An aspartate in a surface loop, its negative charge set between an isoleucine and a glycine, is the most distinctive residue of this site. It belongs to a Rieske domain-containing protein from Planctomycetaceae, and our binder is an antibody Fv. Every structure and every effect on binding here is a computed estimate, and none has been measured.

The target: MRFVPLVAVTDFPPGSAGEYVVEGRIIALFHREEGLFAVEGMCLHAGGPIARGAVQGCLVTCPWHGWQYDLRSGEHALNPRLKLQSFRTHVIDGMICVEWPEADG

The starting binder: VH: EVQLVESGGGLVQPGGSLRLSCAASGFSIIFRFIHWVRQAPGKGLEWVASIYPAYGKTYYADSVKGRFTISADTSKNTAYLQMNSLRAEDTAVYYCARFISQSENTVNLAFAYWGQGTLVTVSS VL: DIQMTQSPSSLSASVGDRVTITCRASQSVYNALAWYQQKPGKAPKLLIYSASTLQSGVPSRFSGSRSGTDFTLTISSLQPEDFATYYCQQLVRGPLTFGQGTKVEIK

The two are predicted to dock like this:
């Protein structure tokens, strides 16, 4: 496992959401009162931008067709068999990072 | 053991320049914020500048923007503060500092590590 | 910019007294607040981060609390070594502003 820096925590205060590209994948990052959450940034329905969705508590609503996901697990609110990949986050010396698998051999 | 050691302070005339150094040991600065905080004699603490060396991302207080430049040389594990167009109000002890090391999923920030400080006096 | 207003500016107290220092933020800083102790001629020392979490190695007589934008540092039983100036600092966003300081003098 390695840690990929995304954004300084002081540039991403509570209430912030953003998109970040890590090795060709879009990561949606959210700073909620409950903590930092990182999920795959493309909605499972039609690829809509999760990071631009309205957030209430830990639920994000994709702005295209209204699919909702729990940021804590990535699970679709009505069908937990559908989920966005979730990524573990760390704050390392003031930088928000995601855990990322080691590259191929 | 984490250590930060400042150097380069001294007496300089208004309009002059100085370069401060912050030599780090016990950790690599490349993926760590390094900060400068100053304290004028008898006064409180003022954040001045920060750098994240891996991306070259820099931040400045309005009072020093355009006059001070923060930089880093990761091969020497050292951050620098280039101070130009110095004014009497820049007279202070200058500290370098580093954040709390790491937290998982939560945001915990504070300056947990400080150097001993270096005095800059700007006087005619 | 977020301004941090400490009170009082100074106080005198006896060994054993309960001492309370307050810090008010001009807008919400959530729990992103730290407290520092500084003795003359020395660098600041971190006491408390995230409003209420005690830094490792800091005596348990120090505590921090939050009510909205008001933050309190409490020393439950003042000791002679607690003679110092105390600062709060917000770390929610830049500029990373400090309070003006509170000088605690021991009688």
């Amino acid at each position: 496992m390695r840690f990929v820096p995304l954004v300084a925590v002081t540039d991403f205060p509570p209430g912030s959401a953003g998109e970040y590209v890590v090795e060709g994948r879009i990561i949606a990052l959210f700073h909620r009162e409950e903590g930092l959450f990182a999920v795959e940034g493309m909605c499972l329905h039609a690829g809509g931008p999760i990071a631009r969705g309205a957030v209430q508590g830990c639920l994000v609503t994709c702005p295209w067709h209204g699919w909702q996901y729990d940021l804590r697990s990535g699970e679709h609110a009505l069908n937990p068999r559908l989920k966005l990949q979730s990524f573990r986050t760390h704050v390392i010396d003031g930088m928000i990072c995601v855990e990322w698998p080691e590259a191929d051999g | 053991e984490v250590q930060l050691v400042e150097s380069g302070g001294g007496l300089v005339q208004p309009g002059g320049s100085l370069r401060l150094s912050c030599a780090a040991s016990g950790f690599s600065i490349i993926f760590r914020f390094i900060h400068w905080v100053r304290q004028a004699p008898g006064k409180g603490l003022e954040w001045v500048a920060s750098i994240y060396p891996a991306y070259g991302k820099t931040y400045y207080a309005d009072s020093v923007k355009g006059r001070f430049t923060i930089s880093a040389d990761t091969s020497k594990n050292t951050a620098y503060l280039q101070m130009n167009s110095l004014r009497a109000e820049d007279t202070a002890v200058y500290y370098c500092a580093r954040f709390i090391s790491q937290s998982e999923n939560t945001v915990n920030l504070a300056f947990a590590y400080w150097g001993q400080g270096t005095l800059v006096t700007v006087s005619s | 910019d977020i301004q941090m207003t400490q009170s009082p500016s100074s106080l005198s107290a006896s060994v054993g007294d309960r001492v309370t220092i307050t810090c008010r933020a001009s807008q919400s800083v959530y729990n992103a607040l730290a407290w520092y102790q500084q003795k003359p001629g020395k660098a600041p020392k971190l006491l408390i981060y995230s409003a209420s979490t005690l830094q490792s190695g800091v005596p348990s007589r120090f505590s921090g609390s939050r009510s909205g934008t008001d933050f309190t540092l409490t020393i439950s039983s003042l000791q002679p070594e607690d003679f110092a100036t105390y600062y709060c600092q917000q770390l929610v966003r830049g500029p990373l502003t400090f309070g003006q300081g509170t000088k605690v003098e021991i009688k």

Numbering runs sequentially along each chain, not by an antibody scheme. The aspartate is target D93, and heavy-chain R32 and R98 both start out in salt bridges with it. The third heavy-chain loop follows the target's T89 to V91 strand, while the second lies by P5, D11 and M95. Each round alters the template, meaning the best design so far.

Round 1 changes F to Y at heavy-chain position 31, R to T at heavy-chain 98 and L to N at light-chain 91. Together they leave the predicted hold far looser than the template's. The variant cannot be placed reliably. F31 and L91 only graze the target, so losing the R98 salt bridge to D93 is the likeliest cause.

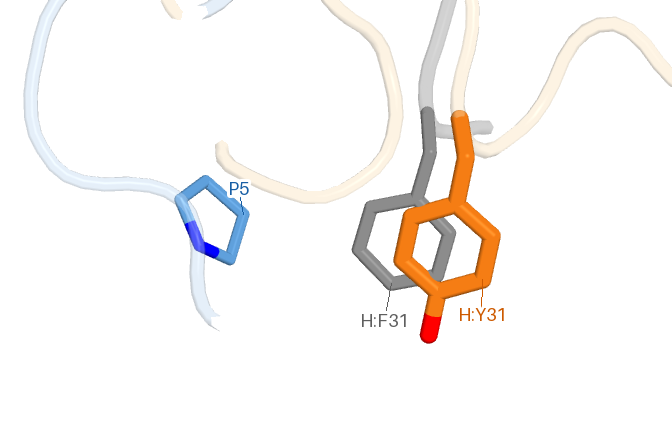
F to Y at heavy-chain 31 near target P5, with the old side chain gray, the new one orange and the target blue. Each close-up shows one of several predicted models, with close polar atoms joined by dashes; some don't hold up in repeat predictions, and the text doesn't count them.

Round 2 changes R to F at heavy-chain 32, S to G at heavy-chain 103 and Y to N at light-chain 30. Predicted affinity falls sharply, and no dependable complex emerges. R32 pairs with target D93, S103 bonds backbone to backbone with V91, and Y30 rests on P14. Any of these disturbances could be responsible.

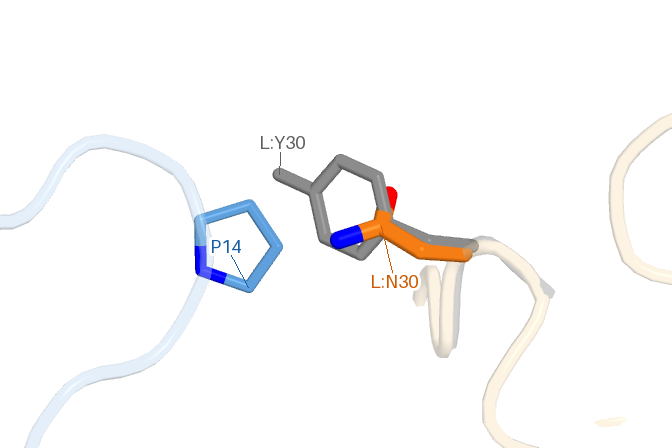
Y to N at light-chain 30 near target P14, with the variant laid onto the earlier pose.

Round 3 changes Y to M at heavy-chain 59 and N to G at heavy-chain 105. This variant is expected to bind less tightly than the template. Its placement is uncertain. Methionine cannot replace tyrosine's hydrogen bond to target D11, nor glycine asparagine's side-chain bond to T89, and we cannot separate the two losses.

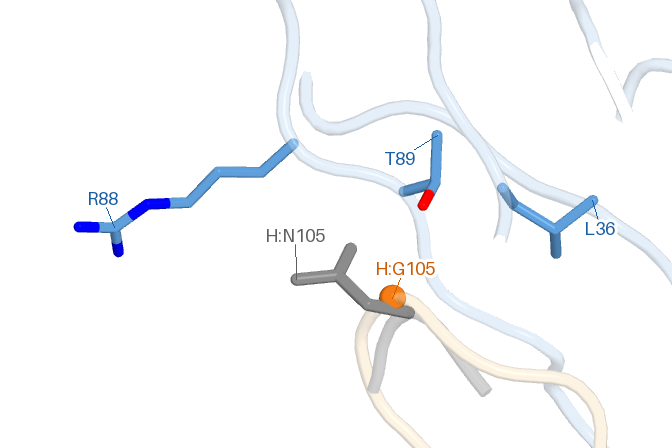
N to G at heavy-chain 105, with target L36, R88 and T89.

Round 4 changes Y to L at heavy-chain 55. This tightens the modelled hold. Tyrosine lies against target P5 and hydrogen-bonds to its backbone, whereas leucine gives up the bond and touches both P5 and M95. A branched, nonpolar side chain apparently suits this greasy patch better. L55 enters the template.

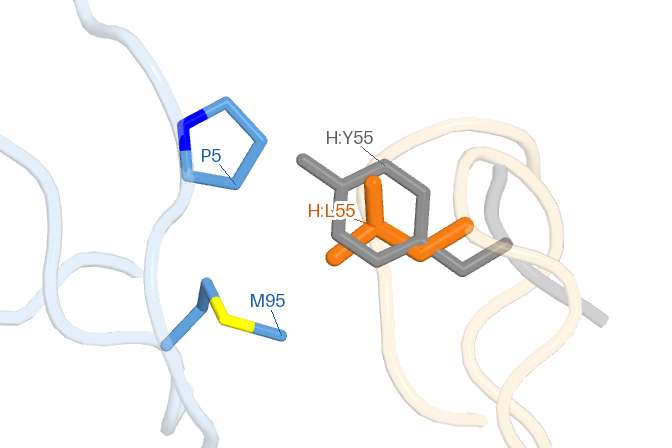
Y to L at heavy-chain 55, with target P5 and M95.

Round 5 makes three light-chain changes: Y to R at 30, R to E at 93 and G to R at 94. Computed affinity decreases greatly. Yet R30 still meets target P14, E93 still brushes T10, and R94 gains a hydrogen bond to T10 and a salt bridge to D11. The contacts do not explain the loss.

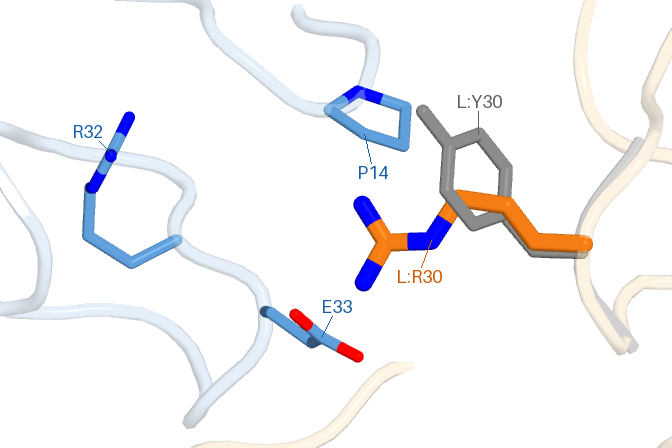
Y to R at light-chain 30, with target P14, R32 and E33.

Round 6 changes F to I at heavy-chain 33 and F to Y at heavy-chain 99. The variant is predicted to bind less tightly. Y99 stays against target D93 and G94, but I33 keeps only G94, losing A8 and M95. That lost coverage probably matters, and a new contact between heavy-chain Y52 and target P5 does not offset it.

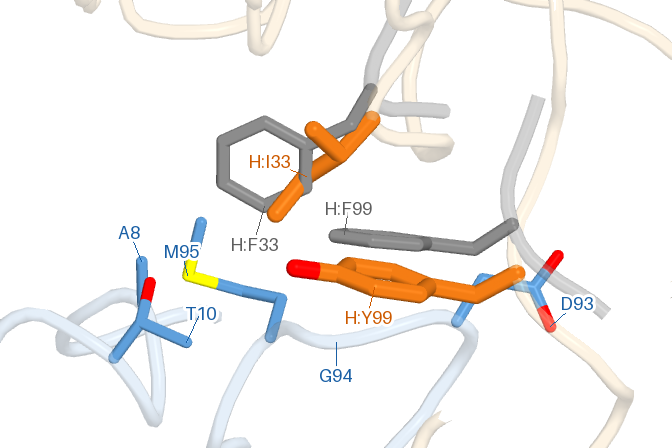
F to I at heavy-chain 33 and F to Y at heavy-chain 99, with target A8, T10, D93, G94 and M95.

Round 7 changes F to Y at heavy-chain 33, F to L at heavy-chain 99 and L to S at light-chain 96. The predicted hold becomes much looser, with no trustworthy binding position. L96 merely skims target T10, while both phenylalanines press on the loop around G94. Reshaping that pair may spoil the fit.

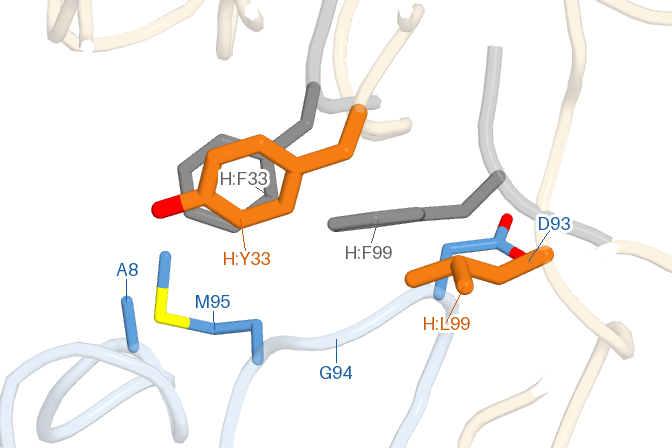
F to Y at heavy-chain 33 and F to L at heavy-chain 99, with target A8, D93, G94 and M95.

Round 8 changes F to N at heavy-chain 33 and T to S at light-chain 53. Modelled affinity increases. Light-chain 53 makes no lasting contact either way. N33, however, hydrogen-bonds to both the side chain and backbone of target D93 while still touching M95. Heavy-chain Y52 and L55 now reach A8, and L55 also reaches V7, perhaps because the bulky ring is gone. Heavy-chain R32 loses its salt bridge, evidently a tolerable cost. Both changes are kept.

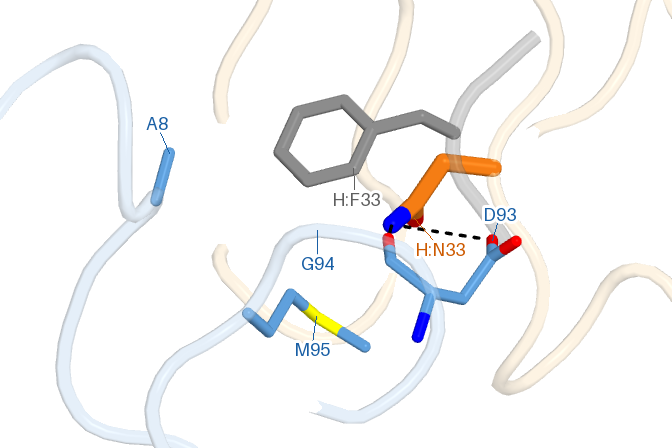
F to N at heavy-chain 33, with target A8, D93, G94 and M95.

Round 9 changes N back to F at heavy-chain 33. The variant is expected to bind less tightly than the template. The ring returns to target A8, G94 and M95, the hydrogen bonds from this position to D93 vanish, and heavy-chain Y52 and L55 lose their added contacts. Since nothing else changes, this round isolates the benefit of asparagine.

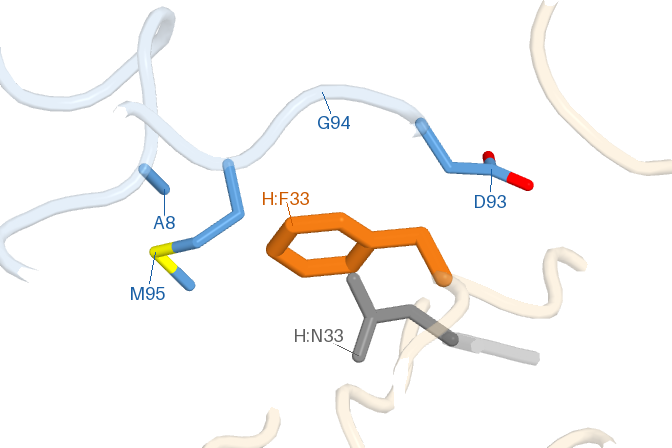
N to F at heavy-chain 33, with target A8, D93, G94 and M95.

Round 10 changes Q to Y at heavy-chain 102 and G to N at light-chain 94. The pair tightens the computed hold. In the template, Q102 touches target V91 and I92. Tyrosine lies against H90 and I92 and hydrogen-bonds to H90, offering both a flat ring and a polar group. Light-chain 94 still only grazes T10, so Y102 is the likelier contributor. Both are carried forward.

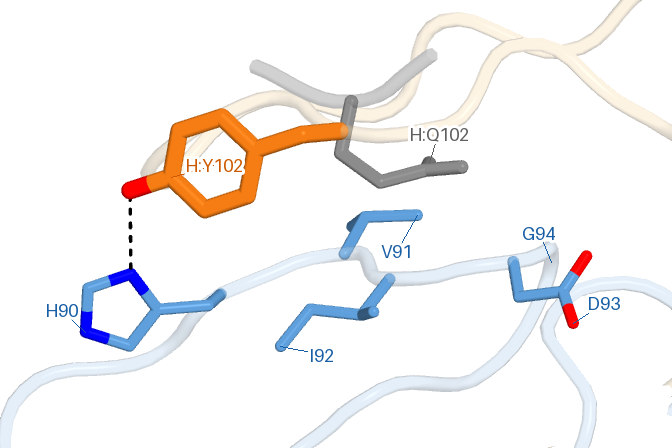
Q to Y at heavy-chain 102, with target H90 through G94.

Round 11 changes N to L at heavy-chain 33, N to G at heavy-chain 105 and N to Y at light-chain 94. Predicted affinity drops steeply, and the complex cannot be modelled with confidence. Leucine is close to asparagine in size, but its side chain cannot hydrogen-bond to target D93. That is a plausible cause, though the other changes may contribute.

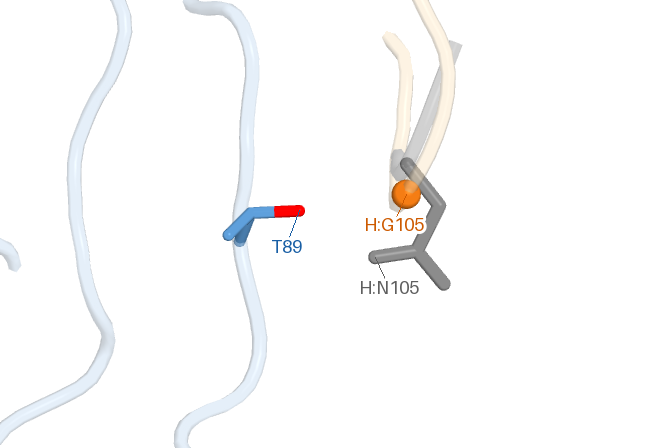
N to G at heavy-chain 105, with target T89.

Round 12 changes N to F at heavy-chain 33 and N to S at light-chain 31. We again expect weaker binding than the template's. Light-chain 31 stays clear of the target, and F33 repeats the losses of round 9. Heavy-chain R32 regains its salt bridge to target D93, but this does not compensate.

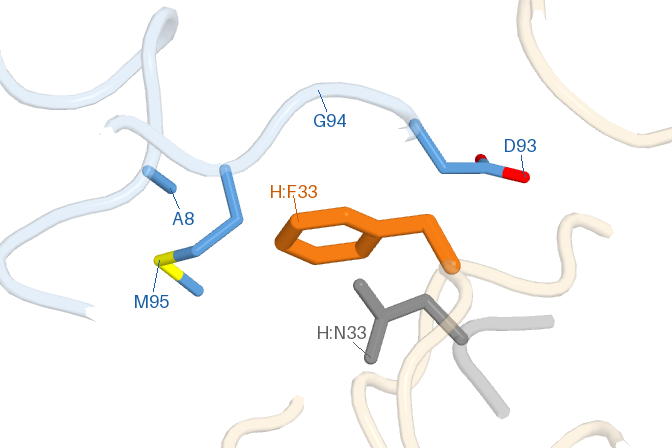
N to F at heavy-chain 33, with target A8, D93, G94 and M95.

Round 13 changes N to Y at heavy-chain 105 and L to G at heavy-chain 109. They leave the modelled hold far looser. Position 105 loses its bonds to target L36 and T89, and 109 no longer reaches V9. Heavy-chain S101 also lets go of D93, and Y102 of H90. The loop seems to peel away, whether from added bulk or a lost nonpolar anchor.

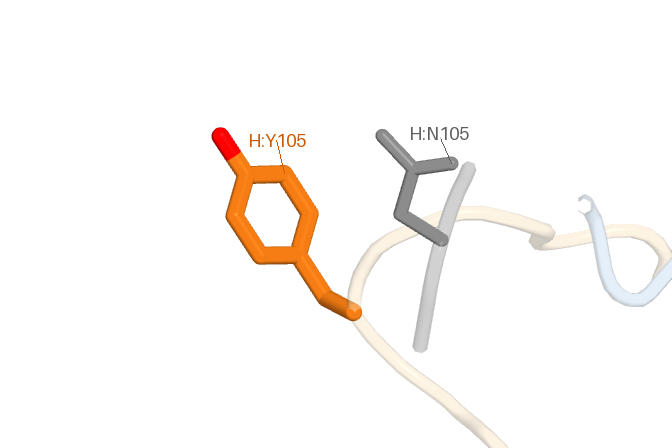
N to Y at heavy-chain 105, with the old binder laid onto the new pose and no target residue near enough to draw.

Round 14 changes I to Y at heavy-chain 100. Computed affinity decreases. Either side chain only brushes the target, but with tyrosine, heavy-chain N33 loses its backbone bond and close fit to D93, even as R32 recovers its salt bridge. The larger residue probably acts indirectly, by shifting its neighbours.

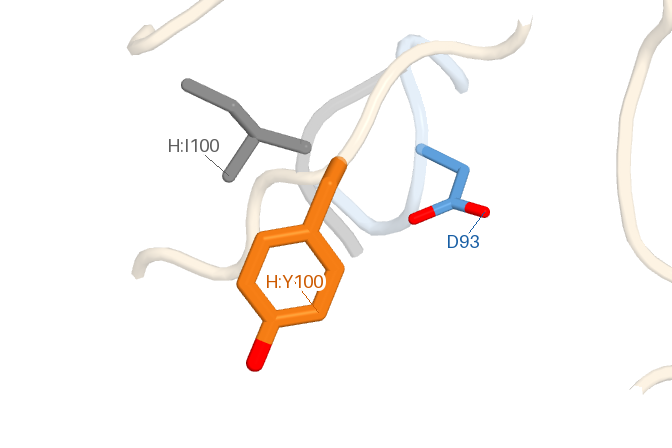
I to Y at heavy-chain 100, with target D93.

Round 15 changes N to G at heavy-chain 105, N to K at heavy-chain 108 and A to M at light-chain 32. The variant is predicted to bind more tightly. G105 loses the side-chain bond to target T89 but keeps the backbone bonds to L36 and T89. K108 now grazes V91, and M32 reaches P14, which alanine does not. No change can take sole credit, but glycine at 105 looks tolerable, which casts suspicion on its companions in rounds 3 and 11. All three join the template.

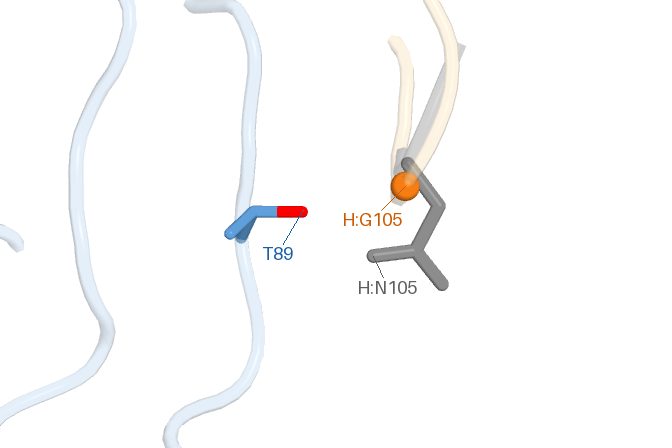
N to G at heavy-chain 105, with target T89.

Round 16 changes F to M at heavy-chain 31 and S to Y at heavy-chain 103. The predicted hold loosens. By now F31 sits against target I92 and M95, which methionine touches only lightly. Y103 preserves the backbone bond to V91, so the lost aromatic contact is the more evident explanation.

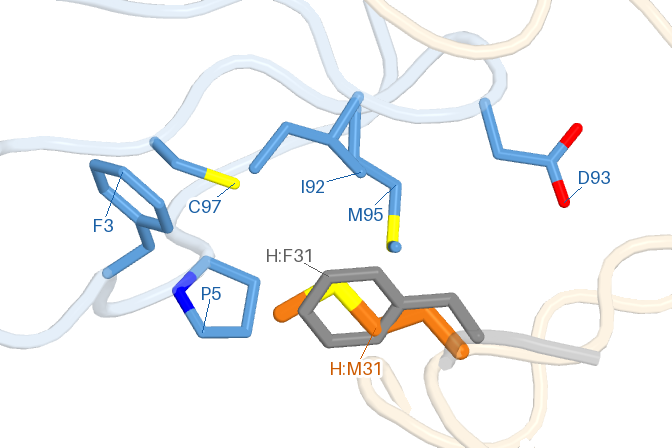
F to M at heavy-chain 31, with target residues including I92, D93 and M95.

Round 17 changes Y to E at heavy-chain 102, G to N at heavy-chain 105 and N to Y at light-chain 94. Modelled affinity falls greatly, with no reliable placement. Glutamate removes the ring from target H90 and I92 and adds negative charge at an already acidic site. It is a likely cause, although light-chain Y94 also features in the large loss of round 11.

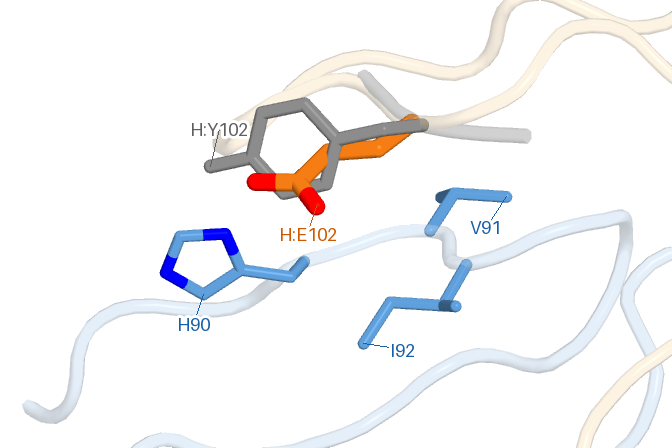
Y to E at heavy-chain 102, with target H90, V91 and I92.

The best design comes from round 15. It carries heavy-chain N33, L55, Y102, G105 and K108, with light-chain M32, S53 and N94. Its interface is modelled with confidence, and it is predicted to bind far more tightly than the starting binder.

Its sequence: VH: EVQLVESGGGLVQPGGSLRLSCAASGFSIIFRNIHWVRQAPGKGLEWVASIYPALGKTYYADSVKGRFTISADTSKNTAYLQMNSLRAEDTAVYYCARFISYSEGTVKLAFAYWGQGTLVTVSS VL: DIQMTQSPSSLSASVGDRVTITCRASQSVYNMLAWYQQKPGKAPKLLIYSASSLQSGVPSRFSGSRSGTDFTLTISSLQPEDFATYYCQQLVRNPLTFGQGTKVEIK

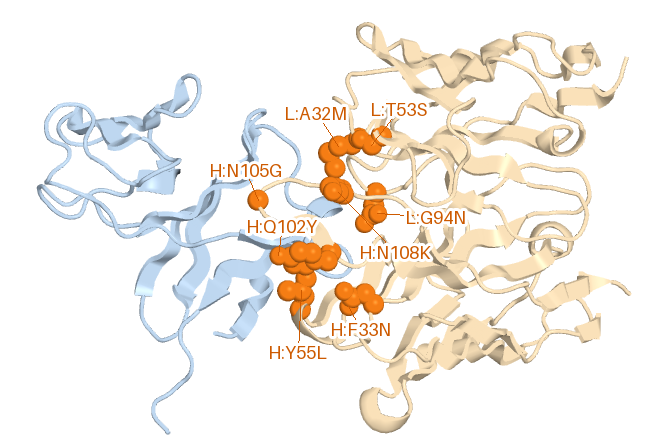
The whole final complex, with the target pale blue, the binder pale orange and side chains that differ from the start as orange spheres.

The predictions favor surrounding target D93 with a small hydrogen-bonding amide at heavy-chain 33, a positive charge at 98 and a ring at 99. Beside it, they favor nonpolar side chains: heavy-chain L55 on the patch of P5, V7, A8 and M95, and F31 on I92 and M95. The evidence is cleanest for N33 and L55, each tested by a single change.

The favored design also bonds to the target's backbone through heavy-chain 101, 103 and 105, and sets Y102 against H90. Heavy-chain V107 and L109 cover V9, E104 pairs with R88, Y59 bonds to D11, and light-chain Y30 and M32 meet P14. The predictions argue against nonpolar or bulky residues at heavy-chain 33 and tyrosine at 100. Less certainly, they discourage bulk at heavy-chain 105, an acid at 102, and stripping away R98 or L109.